# A minibinder at the sheet edge of a DUF600 family protein

The starting design was a 66-residue minibinder that laid its sixth strand along a strand of the target, a bacterial DUF600 family protein, and rested one face of its sheet against the neighbouring helices. All structures and outcomes described here came from computation rather than experiment.

Target sequence: MLHSDIIKIAVKNGWQVSITDSEDGFFFDFHRRTLGGLQFSFTAELTDGLIGTLVDEIISFVDALDPERYAGEWLEISGDLSPSRYFQAVTDMDDIRTRAWLLALDLSEIAEEGDKLLNFPWYRWN

Starting binder: MSSKVIVYVDENGDAEVKAEDGSNIKIIKSKDRLIVKLEDESSITAIFAEKKDGRWHIFTFSRPKN

Binder I58, T60 and S62 formed backbone hydrogen bonds with target T43, S41 and Q39. Binder F48, F59 and F61 covered a largely aromatic surface that included target F40, Y70 and W74. Around it, binder R33, E50 and R63 formed salt bridges with target E73, R69 and D80, respectively.

Each step made one or more swaps in the template, meaning the best design up to that point. Swap positions always refer to the binder.

## 1. Positions 57, 58 and 63

Following the swaps H to R at position 57, I to V at position 58 and R to M at position 63, predicted binding was greatly reduced. No reliable pose emerged. Methionine could not reproduce the salt bridge to target D80, and arginine may have fitted poorly against target S60 and A64, but the effects could not be separated.

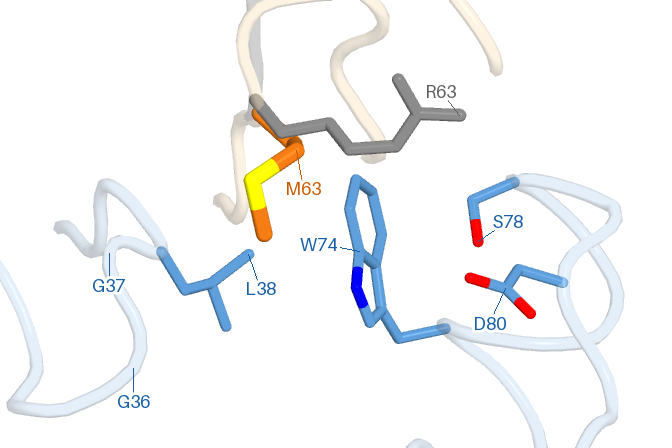
R to M at position 63 near target W74, S78 and D80, with the old side chain gray, the new one orange and target residues blue. Here and below, any dashes link polar atoms that lie close in one sampled model; the text goes by what most predictions agree on, which may be fewer bonds.

## 2. Position 50

When E to D at position 50 was introduced into the template, predicted binding improved. Aspartate kept the salt bridge to target R69 and the hydrogen bond to target Y70, and now also lay against that tyrosine. Binder H57 gained a hydrogen bond to the backbone of target S60. The shorter acid probably allowed a closer fit, and this design became the template.

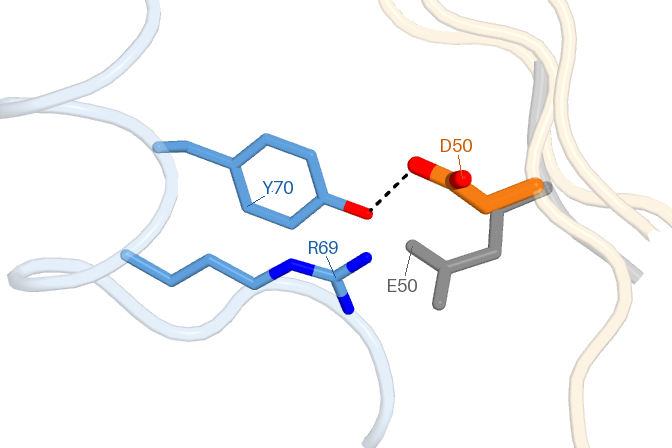
E to D at position 50, beside target R69 and Y70.

## 3. Position 61

The next swap was F to Y at position 61. It badly hurt predicted binding. Phenylalanine had nestled among target L38, F40, W74 and M93, whereas the variant could not be placed with confidence. A hydroxyl is costly to strip of water, and this nonpolar pocket probably offered too little in return.

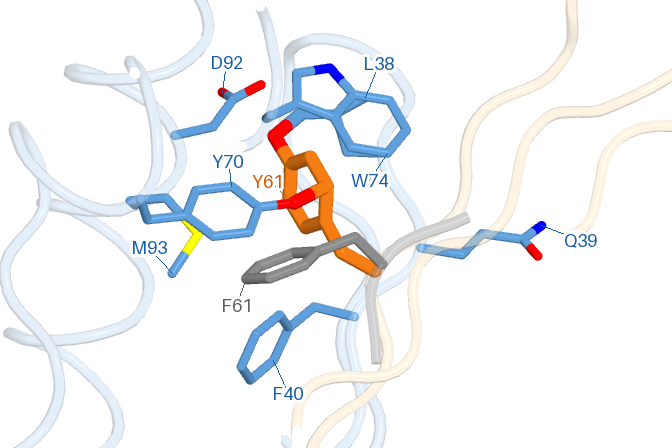
F to Y at position 61, among target L38, F40, W74 and M93.

## 4. Positions 45, 46 and 60

With T to W at position 45, A to Q at position 46 and T to Q at position 60, the binder was expected to bind far less avidly. Its placement became uncertain. Binder A46 had fitted against target W74 and I77, where glutamine may have lacked room, although either of the other enlargements could have contributed.

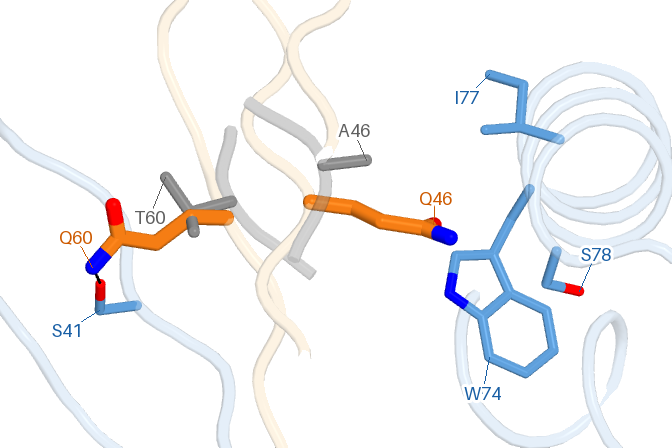
T to Q at position 60 and A to Q at position 46, with target S41, W74 and I77.

## 5. Position 44

The binder bearing I to V at position 44 was predicted to engage the target about as tightly as the template did. Valine still touched target S78 but no longer reached target W74, suggesting that the latter contact mattered little. The template kept isoleucine.

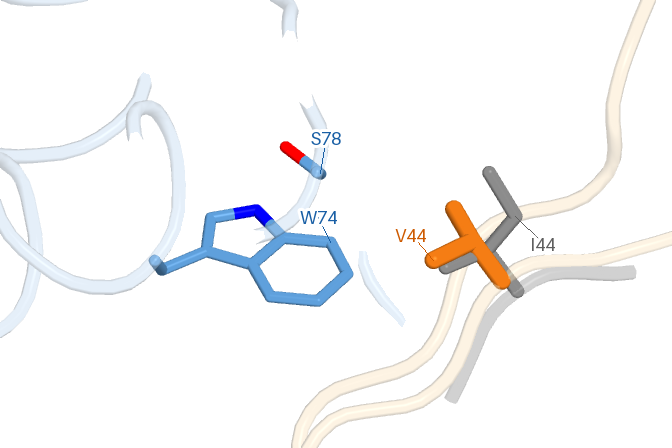
I to V at position 44, beside target W74 and S78.

## 6. Positions 33, 57 and 63

Following R to V at position 33, H to I at position 57 and R to T at position 63, computed binding was reduced. Salt bridges to target E73 and D80 disappeared, as did hydrogen bonds to target S60 and S78. The new side chains all made packing contacts, and binder D32 paired with target R69, but this apparently did not repay the polar losses.

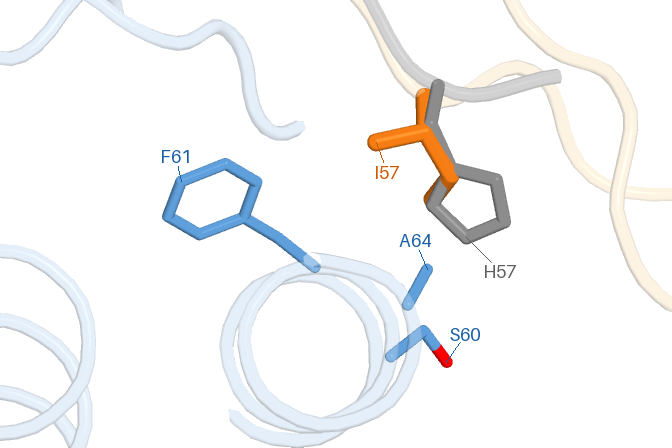
H to I at position 57, against target S60, F61 and A64.

## 7. Positions 33, 48 and 57

When R to H at position 33, F to W at position 48 and H to L at position 57 were introduced, modelled binding weakened sharply. Without a dependable structure, the cause remained open. Tryptophan may have crowded target Y70, E73 and I77, while the other swaps removed side chains that had bonded to target E73 and S60.

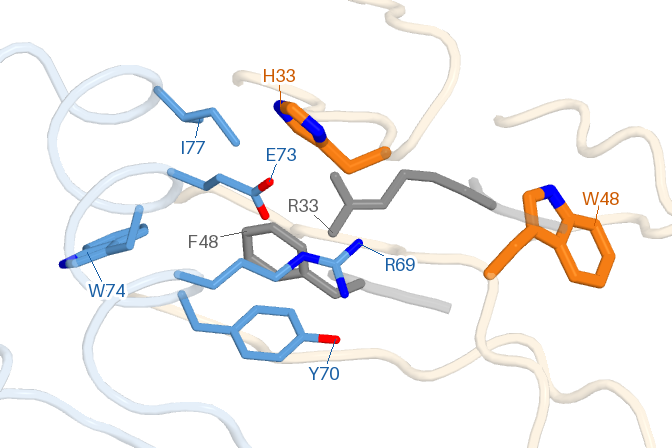
R to H at position 33 and F to W at position 48, laid onto the template's pose near target Y70, E73 and I77.

## 8. Position 48

This step concerned F to V at position 48. It severely impaired predicted binding and left no trustworthy pose. The phenyl ring had spanned target Y70, E73 and I77 along a helix, a stretch that valine was probably too short to cover.

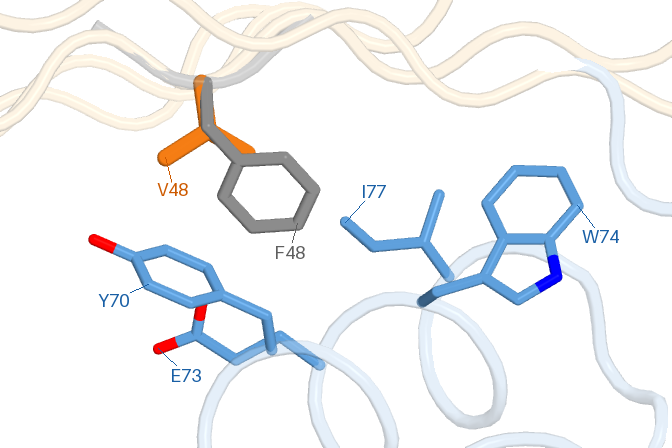
F to V at position 48, facing target Y70, E73, W74 and I77.

## 9. Positions 4, 52 and 60

With K to G at position 4, K to H at position 52 and T to S at position 60, the binder was expected to bind more avidly. The serine kept the backbone pairing with target S41 and added a side-chain hydrogen bond to it. Histidine touched target A64 as lysine had, and position 4 made no lasting contact. Binder H57 lost its bond to the backbone of target S60, and binder F61 its contact with target L38. No swap could be credited alone, and all three entered the template.

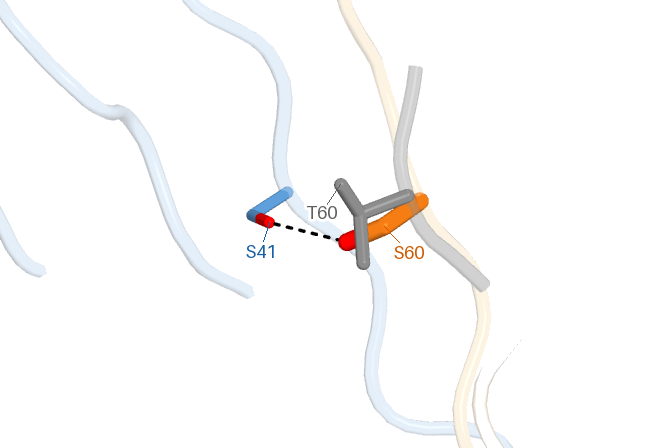
T to S at position 60, opposite target S41.

## 10. Position 61

The binder bearing F to Y at position 61, now on the updated template, was predicted to engage the target far less tightly. This time a pose was obtained, in which tyrosine kept the old contacts, reached target T34 and L38, and hydrogen-bonded to target D92. These gains did not explain the outcome, though the cost of burying a hydroxyl may have outweighed them.

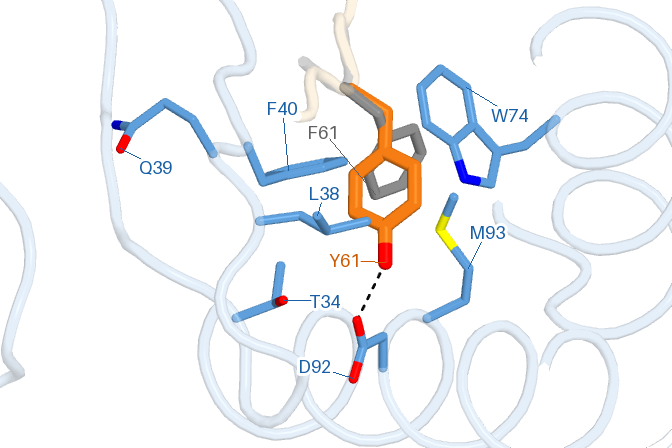
F to Y at position 61, with target T34, F40, W74, D92 and M93.

## 11. Positions 33, 48 and 58

Following R to N at position 33, F to S at position 48 and I to V at position 58, predicted binding fell steeply. No convincing complex formed in the model. Losing the ring over target Y70 and I77 was a plausible cause, given step 8, but the arginine that paired with target E73 was also gone.

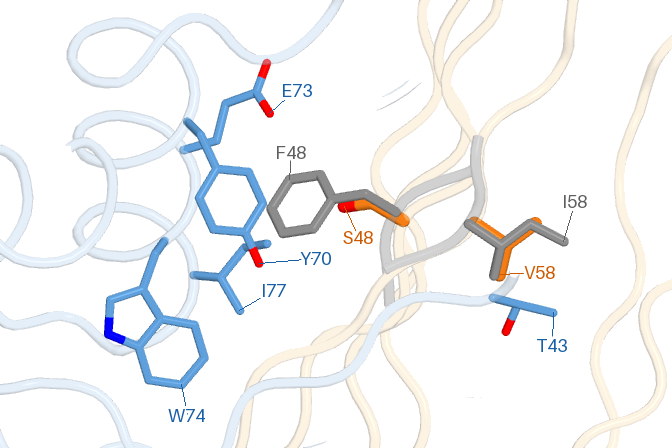
I to V at position 58 and F to S at position 48, with target T43, Y70 and I77.

## 12. Position 48

When F to L at position 48 was introduced, computed binding was greatly weakened. The binder again lacked a reliable pose. Since leucine is also hydrophobic, the surface at target Y70, E73 and I77 seemed to require the flat shape and reach of phenylalanine.

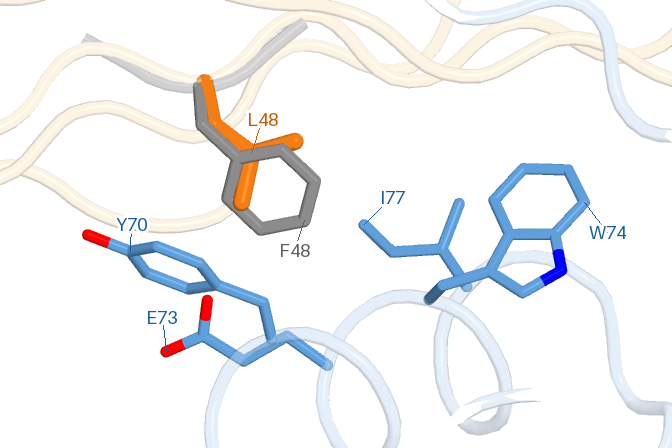
F to L at position 48, facing target Y70, E73, W74 and I77.

## 13. Position 55

Next came R to A at position 55. It did great harm to predicted binding. Arginine had lain against target D56 and S60 and hydrogen-bonded to the backbone of the former, whereas alanine made no persistent contact. The long side chain probably fastened this end of the interface.

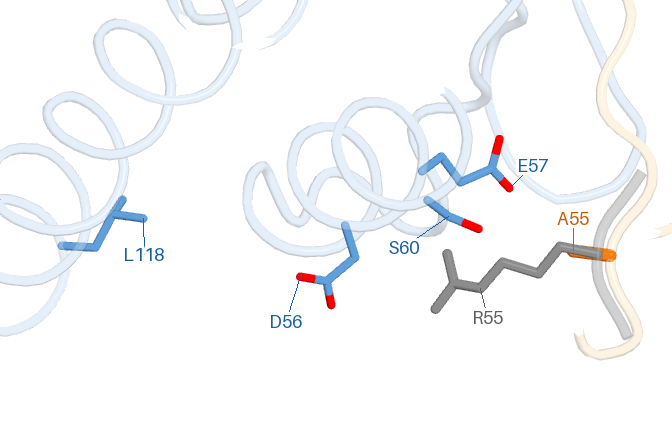
R to A at position 55, near target D56, E57 and S60.

## 14. Position 59

With F to N at position 59, the binder was expected to bind much less avidly. Phenylalanine had filled a pocket lined by target F40, F42, F61, L65 and Y70, and the variant had no well-defined placement. A small polar amide presumably left that hydrophobic space poorly filled.

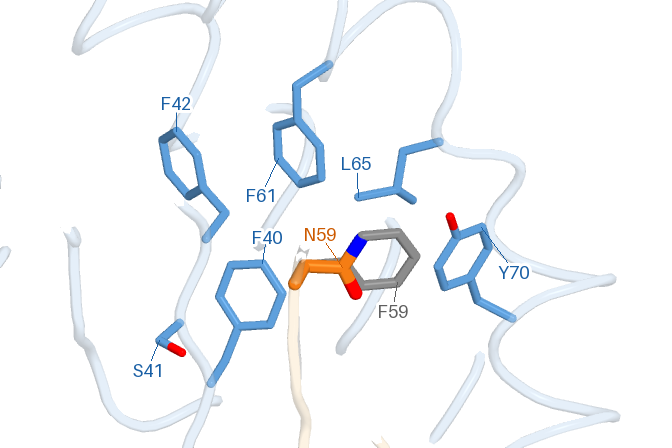
F to N at position 59, among target F40, F42, F61, L65 and Y70.

## 15. Position 11

The binder bearing E to K at position 11 was predicted to engage the target far more tightly than the template did. Neither residue at this loop position touched the target consistently, so contacts offered no explanation. The target carries a net negative charge, and the reversal may have improved long-range attraction. The swap was carried forward.

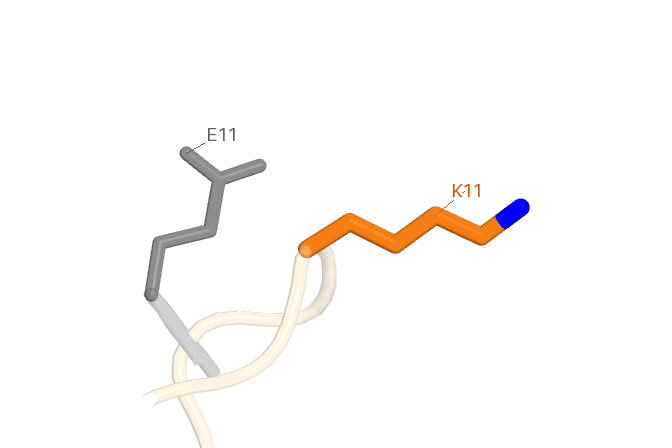
E to K at position 11, with the old binder laid onto the new pose and no target residue close enough to draw.

## 16. Positions 33, 55 and 63

Following R to Q at position 33 and R to K at positions 55 and 63, modelled binding was reduced. Binder Q33 made a hydrogen bond to target E73 in place of the salt bridge. The lysines paired with target E57 and D80 but lost the bonds to the backbones of target D56 and S78. Charge alone seemed an incomplete substitute for arginine's broad hydrogen-bonding group, although no swap was isolated.

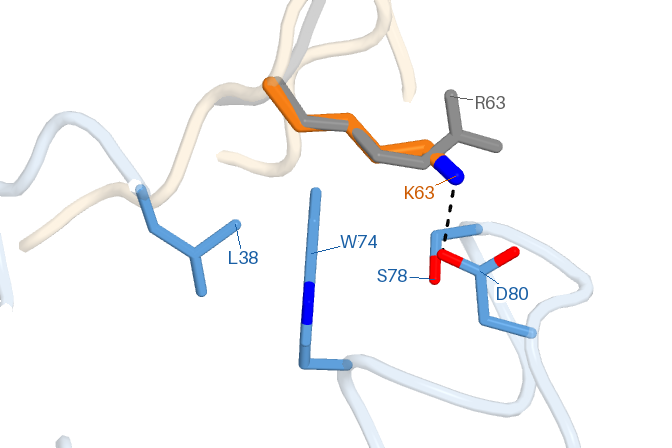
R to K at position 63, near target W74, S78 and D80.

## 17. Position 33

When R to W at position 33 was introduced, predicted binding weakened greatly. Tryptophan only grazed target R69 and E73, and the contacts of binder I44 with target S78 and binder F48 with target I77 were lost. Arginine's salt bridge to target E73 thus appeared valuable despite the like charge of target R69 nearby.

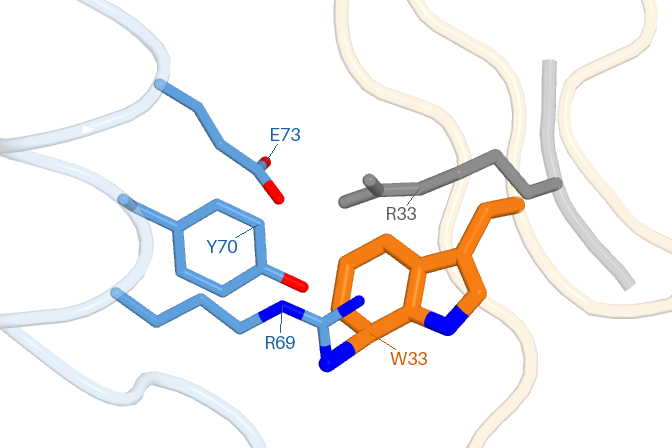
R to W at position 33, beside target R69, Y70 and E73.

## 18. Positions 6, 38 and 63

This step combined I to K at position 6, L to V at position 38 and R to K at position 63. Together they badly hurt computed binding. Binder K63 kept the salt bridge to target D80 but lost the bond to the backbone of target S78 and approached the positive target R85. Positions 6 and 38 lay outside the interface, so those swaps may have disturbed the binder's own fold.

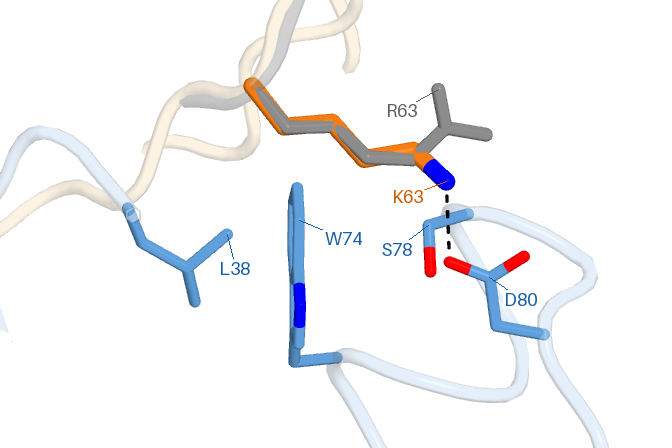
R to K at position 63, with target L38, W74, S78 and D80.

## 19. Positions 37, 44 and 61

With K to L at position 37, I to Y at position 44 and F to Y at position 61, the binder was expected to bind far less avidly. Leucine gave up the hydrogen bond to the backbone of target I77, and binder Y44 lost touch with target S78. Binder Y61 stayed in its pocket, but its earlier results made it a likely contributor.

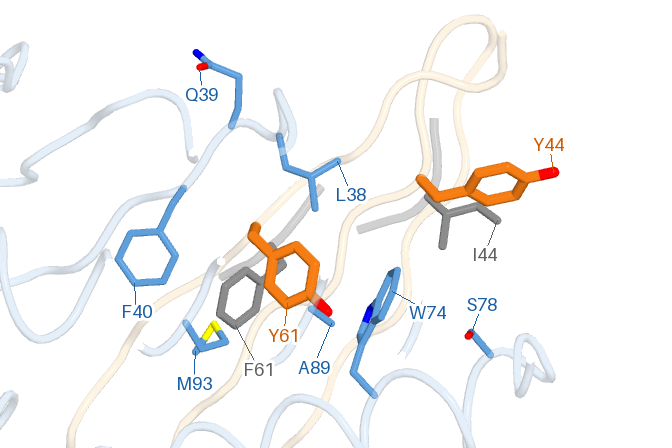
F to Y at position 61 and I to Y at position 44, with target F40, W74, S78 and M93.

## The best design and what the target favored

The best design came from step 15 and was predicted to bind far better than the start. It carried G4, K11, D50, H52 and S60. Its model was confident, although it no longer showed the salt bridge from binder D50 to target R69 or the side-chain bond from binder S60 to target S41.

Final binder: MSSGVIVYVDKNGDAEVKAEDGSNIKIIKSKDRLIVKLEDESSITAIFADKHDGRWHIFSFSRPKN

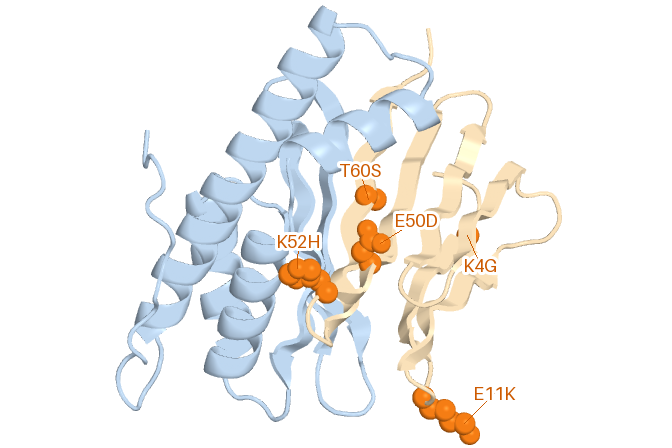
The final complex, with the target pale blue, the binder pale orange and side chains that differ from the start as orange spheres.

The predictions favored a binder strand paired with target Q39, S41 and T43, supported by phenylalanines at binder positions 48, 59 and 61. Around that core they favored arginines at positions 33, 55 and 63, directed at target E73, D56 and D80, together with a short acid at position 50 and lysine over glutamate at position 11. Position 44 accepted isoleucine or valine, while support for binder A46, H52, H57 and S60 came only from combined swaps. The predictions argued against replacing the ring at position 48 with an aliphatic chain, putting polar groups at position 59 or 61, and trading the outer arginines for nonpolar residues.